# Side-chain preferences of a minibinder against a cytochrome c domain-containing protein

The surface that the binder covers consists mostly of loops, with a stretch of helix at one edge, and presents nonpolar side chains, backbone hydrogen-bonding groups and several charges. It belongs to a cytochrome c domain-containing protein from unclassified Chloroflexota, and the binder is a helical miniprotein of 90 residues. All structures here are computed, and each outcome is an assessment of a modelled interface rather than a measurement.

Target sequence: MVDPRVLMAEAQALGLFQPHGAFEVHCSHCHARLDSRGDCGTCGLIGRPASELERRAQTDPEGTSKLLRAAIEKRKNFKPVGSRGEKSPER

Starting binder sequence: SDEEMIDFFLNYLEGLSDRELVREVRKMRRDESEARRRYIRRLRRIIRSPRSSRRMKRAARLVLRFIQEDVGSSAREIRRRLREIRRAMQ

In the starting model, binder helix 1 lies along the target loops, with Phe8 against target His20, Val25 and Leu34, and Phe9, Tyr12 and Leu13 around target Ala22. Binder Phe9, Met28, Arg36, Tyr39 and Ile67 surround target Phe23. Salt bridges join binder Glu20 to target Arg55 and binder Arg38 to target Glu24.

Each trial mutates the binder and is compared with the parent sequence, meaning the best design up to that point.

## Around target Phe23 and the helical edge

Trial 1 puts leucine in place of Phe9 and glutamate in place of Leu16, and underperforms in silico. In the parent sequence, Phe9 rests on target Ala22 and Phe23, and Leu16 on target Pro49. The variant cannot be placed reliably on the target, so its contacts are unknown. A carboxylate is probably a poor partner for the proline ring, but either mutation could be responsible.

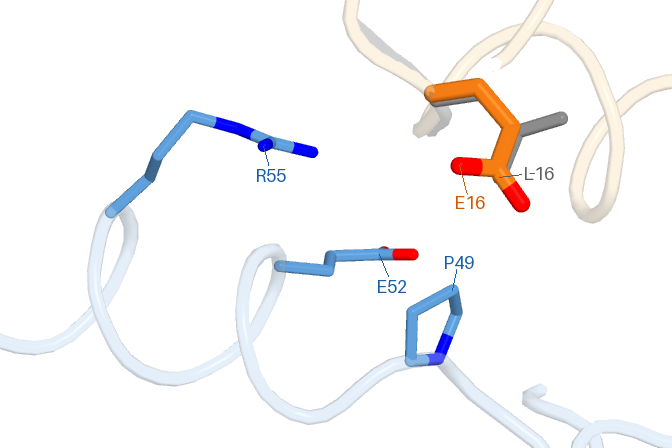
Glutamate in place of Leu16, overlaid on the parent pose near target Pro49, Glu52 and Arg55, with the old side chain gray, the new one orange and target residues blue. Here and below, any dashes link polar atoms that lie close in one sampled model; the text goes by what most predictions agree on, which may be fewer bonds.

Trial 2, with arginine in place of Asp7 and phenylalanine in place of Tyr39, outperforms the parent sequence in silico. Neither residue at binder position 7 touches the target consistently, and both rings at position 39 lie against target Phe23. These contacts do not explain the gain. Both mutations are carried forward.

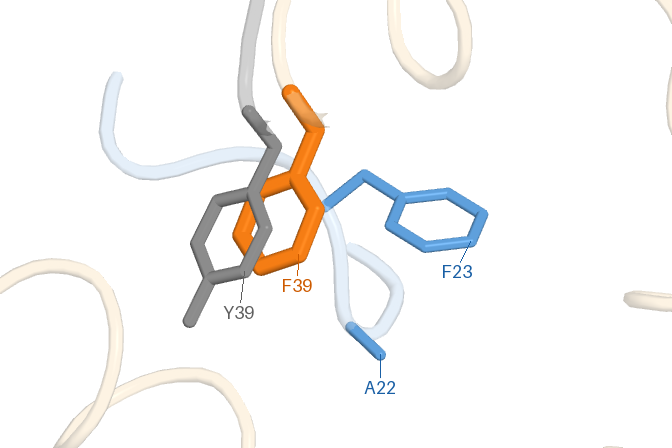
Phenylalanine in place of Tyr39, with target Ala22 and Phe23.

Trial 3 has tyrosine in place of Phe9 and aspartate in place of Phe39, and underperforms by a wide margin. The original rings contact target Ala22 and Phe23, respectively, whereas the variant has no dependable binding mode. Both mutations add polarity at a nonpolar patch, and burying a charge there is plausibly costly.

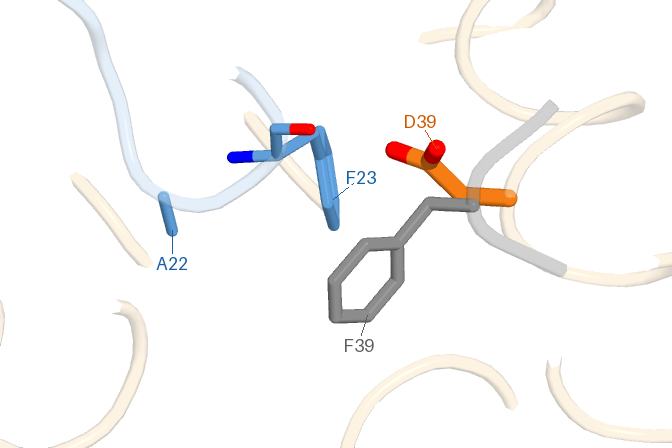
Aspartate in place of Phe39, overlaid on the parent pose beside target Ala22 and Phe23.

In trial 4, phenylalanine in place of Ser17 underperforms in silico. The serine, in a binder loop, only grazes target Arg55. The ring lies against target Glu52 and Arg55, but the backbone hydrogen bond from binder Gly15 to that arginine disappears. The added packing apparently fails to repay the lost bond.

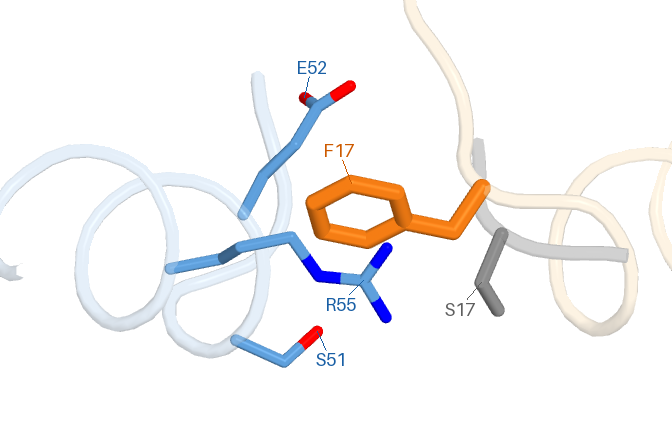
Phenylalanine in place of Ser17, with target Ser51, Glu52 and Arg55.

Trial 5 combines leucine in place of Phe9 with phenylalanine in place of Arg36 and greatly underperforms. The parent residues touch target Ala22 and Phe23, respectively, and no reliable complex emerges once they are replaced. Arginine can pack against a ring despite its charge, so a more hydrophobic replacement need not help, although its effect is not isolated here.

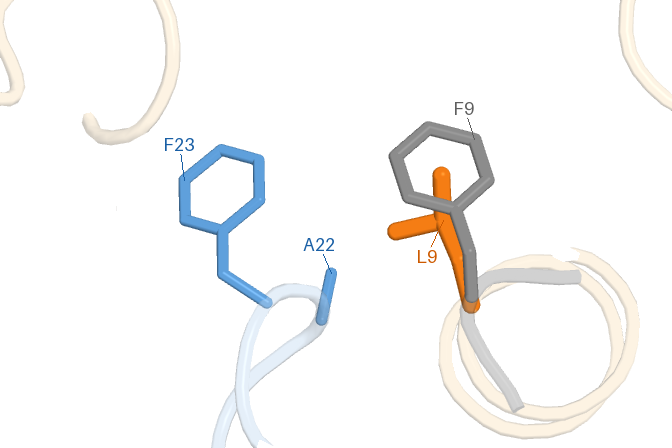
Leucine in place of Phe9, superposed on the parent pose near target Ala22 and Phe23.

Trial 6, pairing leucine in place of Phe9 with histidine in place of binder Glu24, also underperforms severely in silico. Phe9 sits against target Ala22, which the glutamate only brushes, and the variant's placement is uncertain. Leucine at position 9 is common to trials 1, 5 and 6, which makes it suspect, but it has a companion mutation each time.

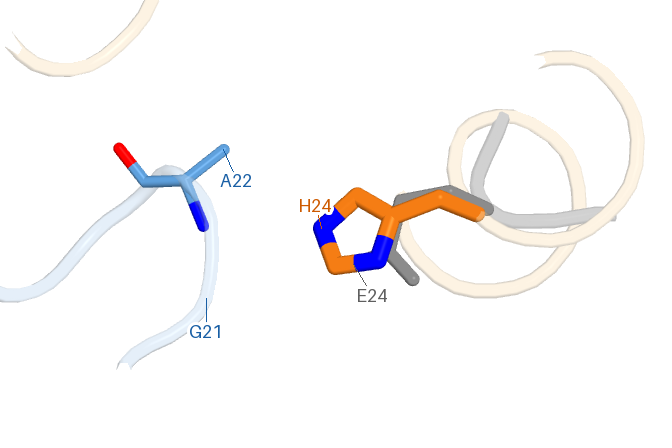
Histidine in place of binder Glu24, overlaid on the parent pose near target Gly21 and Ala22.

With arginine in place of Phe9 and leucine in place of Tyr12, trial 7 underperforms heavily. Tyr12 spans target His20, Gly21 and Ala22 in the parent sequence, and Phe9 also meets that alanine. The variant yields no trustworthy arrangement, perhaps because it removes broad rings from this loop while bringing a charge up to it.

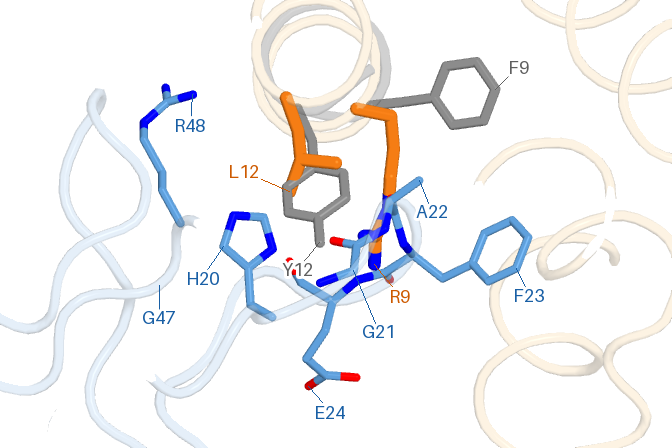
Leucine in place of Tyr12 and arginine in place of Phe9, overlaid on the parent pose along target His20 to Glu24.

Trial 8 introduces methionine in place of Glu20 and aspartate in place of Arg36, and greatly underperforms in silico. Glu20 normally forms a hydrogen bond with target Ser51 and a salt bridge with target Arg55, while Arg36 leans on target Phe23. The new complex is too uncertain to interpret, but methionine cannot form that salt bridge, and aspartate offers a ring little packing surface.

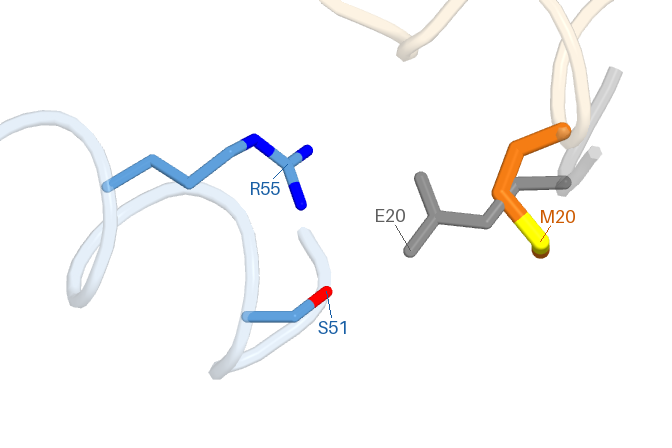
Methionine in place of Glu20, with target Ser51 and Arg55.

## The target Val25 and Leu34 patch and the rim of Phe23

Trial 9 puts leucine in place of Phe8 and alanine in place of binder Val25, and the pair outperforms the parent sequence in silico. Leucine keeps the ring's contacts with target Val25 and Leu34 and adds target Ser36, while binder Met5 now reaches target Val25. Binder position 25 has no persistent target contact before or after. Leucine may fit the patch better, although this trial cannot divide the credit. Both mutations join the parent sequence.

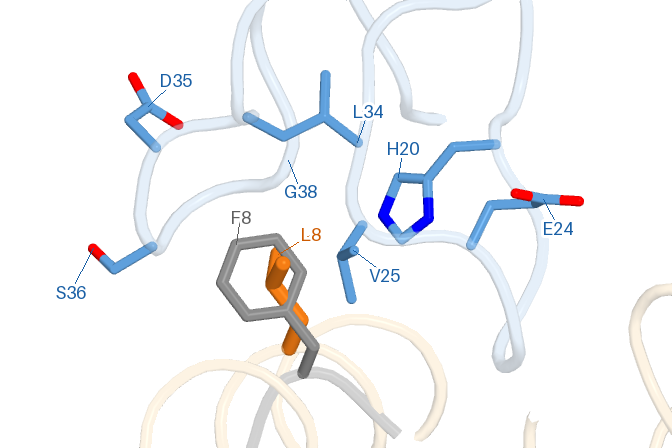
Leucine in place of Phe8, among target His20, Val25, Leu34 and Ser36.

Trial 10, with phenylalanine in place of Leu13 and histidine in place of Arg38, underperforms by a large margin. Position 13 still touches target Ala22, but histidine loses the salt bridge to target Glu24. Some packing appears on target His20 and Phe23, while binder Met5, Tyr12 and Leu16 release target Val25, Pro19 and Pro49, respectively. The missing charge pair and a shift to accommodate the larger ring could both contribute.

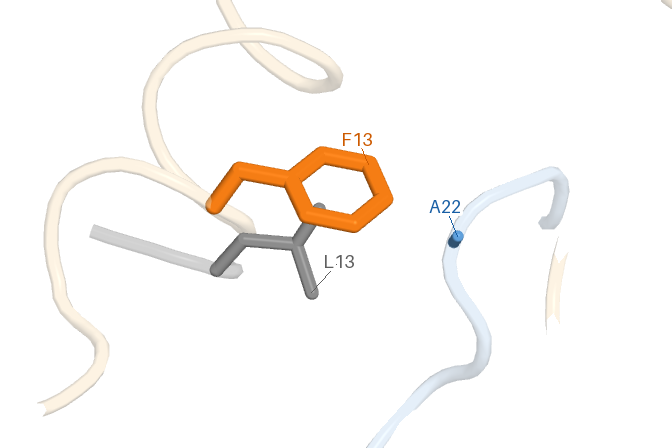
Phenylalanine in place of Leu13, beside target Ala22.

In trial 11, valine in place of Met28 performs about as well as the parent sequence. Both side chains contact target Phe23, which suggests some freedom in nonpolar shape here. Binder Asp31 gains contact with that ring, and binder Arg42 no longer lies near the like-charged target Arg33, without evident benefit. Methionine is retained.

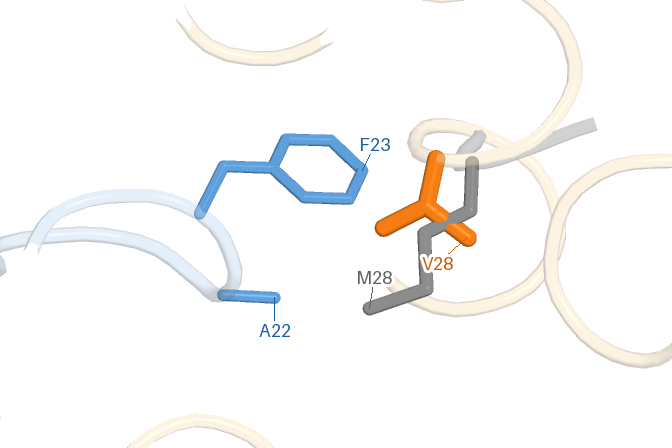
Valine in place of Met28, with target Ala22 and Phe23.

Trial 12 restores tyrosine in place of Phe39 and is roughly neutral in silico. Either ring packs against target Phe23, and separating binder Arg42 from target Arg33 again brings no clear advantage. The hydroxyl seems to matter little in this background, which cautions against crediting its removal for the gain in trial 2. Phenylalanine stays.

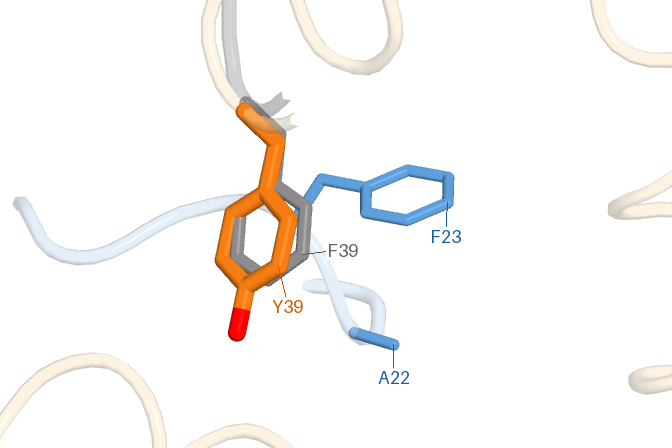
Tyrosine in place of Phe39, with target Ala22 and Phe23.

Trial 13 carries arginine in place of Leu8 and proline in place of Arg54, and underperforms severely. The new arginine preserves leucine's contacts, reaches target Gly38 and hydrogen-bonds to the backbone of target Leu34 and Asp35, although binder Tyr12 loses target His20. Position 54 makes no steady target contact in either form. Partial burial of a charge, or disruption of binder helix 4 by proline, may outweigh the added bonds.

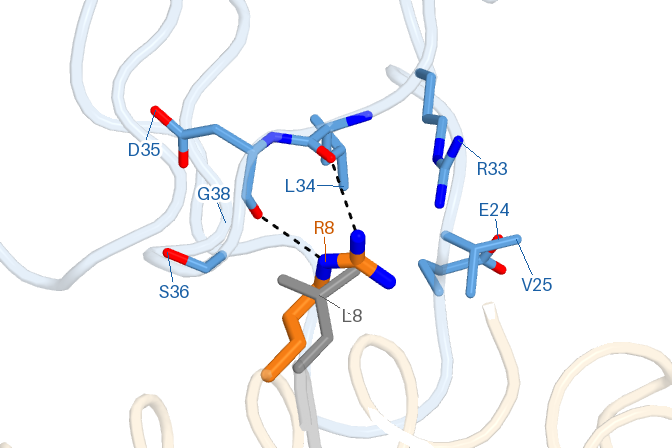
Arginine in place of Leu8, among target Val25, Leu34, Asp35, Ser36 and Gly38.

## Binder helix 1 and the adjoining loop

In trial 14, alanine in place of Phe9 outperforms the parent sequence in silico. The methyl group still touches target Ala22. Binder Met28 now meets that residue as binder Tyr12 leaves it, and binder Asp31 gains target Phe23. Removing the ring plausibly lets neighbouring side chains settle around the target loop. The mutation is carried forward.

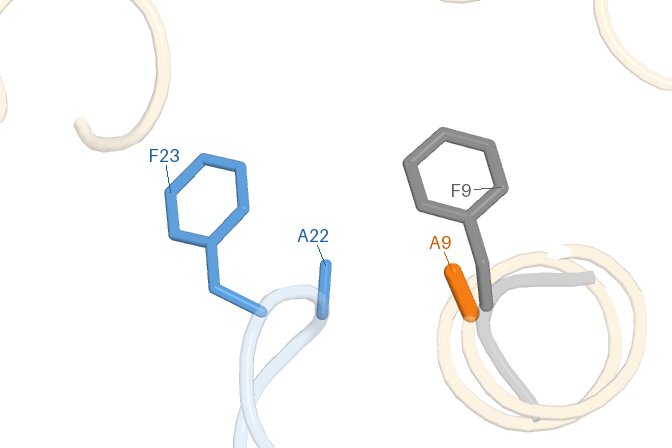
Alanine in place of Phe9, with target Ala22 and Phe23.

Trial 15 sets proline in place of Leu16 and arginine in place of Ser17, and greatly underperforms. In the parent sequence, Leu16 covers target Pro49 and Ser17 scarcely reaches target Arg55. The variant cannot be positioned with confidence. Proline may distort the binder loop, and the new arginine may repel the target's.

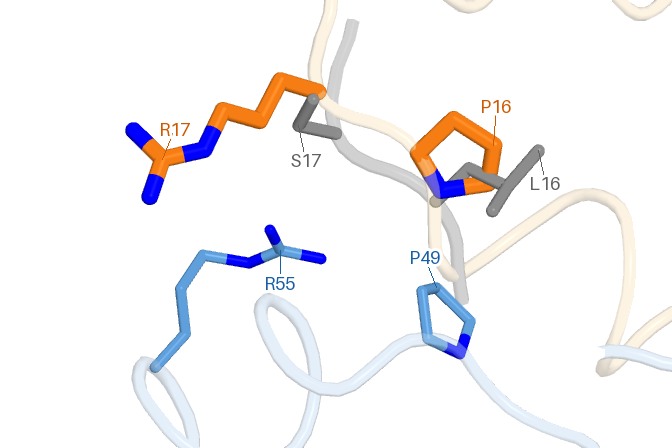
Proline in place of Leu16 and arginine in place of Ser17, overlaid on the parent pose near target Pro49 and Arg55.

Isoleucine in place of Ala9, in trial 16, underperforms heavily in silico. It contacts target Phe23 as well as Ala22, and binder Tyr12 returns to that alanine. However, binder Met5, Tyr12 and Leu13 lose target Val25, Pro19 and Ala22, respectively. Bulk that branches close to the backbone probably upsets the seating of helix 1, so a local gain costs contacts along its length.

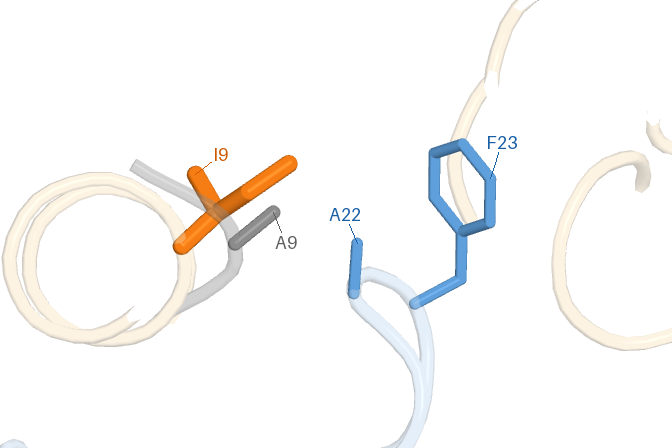
Isoleucine in place of Ala9, with target Ala22 and Phe23.

Trial 17, with valine in place of Leu8 and arginine in place of Glu20, underperforms by a wide margin. The parent leucine touches target His20, Val25 and Leu34, and the glutamate engages target Ser51 and Arg55. No reliable binding mode remains. Valine may be too short for its patch, and the charge reversal would set one arginine against another.

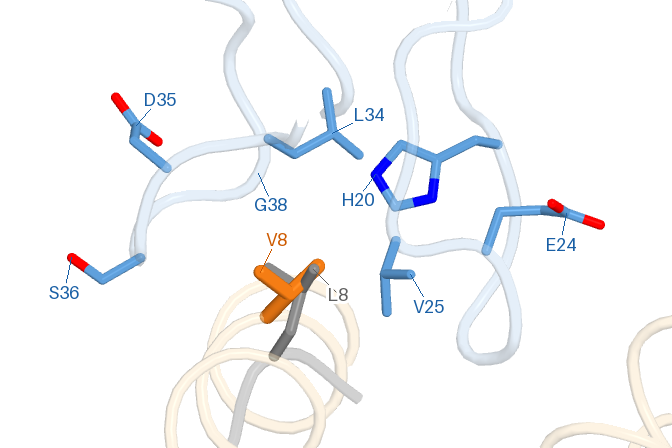
Valine in place of Leu8, superposed on the parent pose among target His20, Val25 and Leu34.

Trial 18 returns phenylalanine in place of Leu8 and tyrosine in place of Phe39, and greatly underperforms in silico. Phe8 keeps leucine's contacts and adds target Gly38, while Tyr39 stays on target Phe23. Binder Met5, however, loses target Val25, and binder Asn11 loses its hydrogen bond to the backbone of target Ser36. Because tyrosine alone is neutral in trial 12, the bulkier residue at position 8 is the likelier cause, although the parent sequence has since changed.

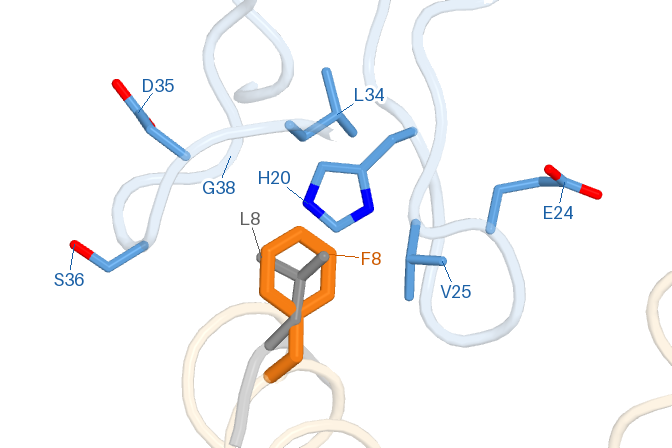
Phenylalanine in place of Leu8, among target His20, Val25, Leu34 and Gly38.

## The interface as a whole

The best design is that of trial 14, which far outperforms the starting binder in silico and has a confidently predicted interface. It carries arginine in place of Asp7, leucine in place of Phe8, alanine in place of both Phe9 and Val25, and phenylalanine in place of Tyr39.

Final binder sequence: SDEEMIRLALNYLEGLSDRELVREARKMRRDESEARRRFIRRLRRIIRSPRSSRRMKRAARLVLRFIQEDVGSSAREIRRRLREIRRAMQ

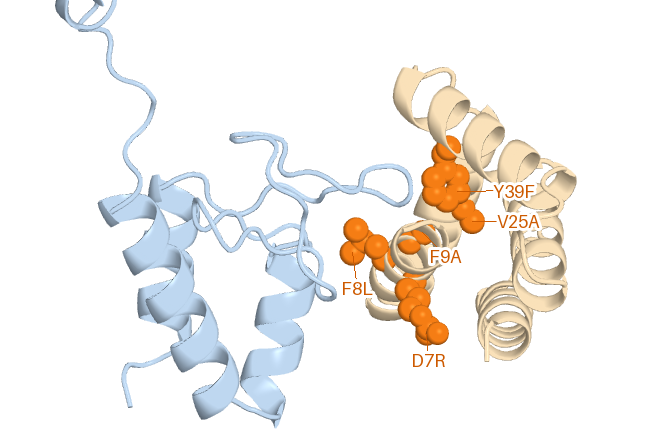
The final complex, with the target pale blue, the binder pale orange and side chains that differ from the start shown as orange spheres.

The predictions favor a first helix with modest side chains at two adjacent positions: leucine at 8, against target His20, Val25 and Leu34, and alanine at 9, against target Ala22. Binder Met5, Tyr12, Leu13 and Leu16 extend this packing. Target Phe23 is enclosed by binder Met28, Asp31, Arg36, Phe39 and Ile67, with methionine or valine acceptable at 28 and phenylalanine or tyrosine at 39.

The favored models also keep binder Glu20 paired with target Ser51 and Arg55, binder Arg38 paired with target Glu24, and the hydrogen bonds of binder Asn11 and Gly15. Support for the two charge pairs comes only from double mutants.

The predictions disfavor extra bulk at binder positions 9 and 17, and probably at 8. With less certainty, they also disfavor new charges against the nonpolar patches and proline at 16 or 54. On this surface, a side chain that gains contacts of its own can still lower predicted binding when its neighbours lose theirs.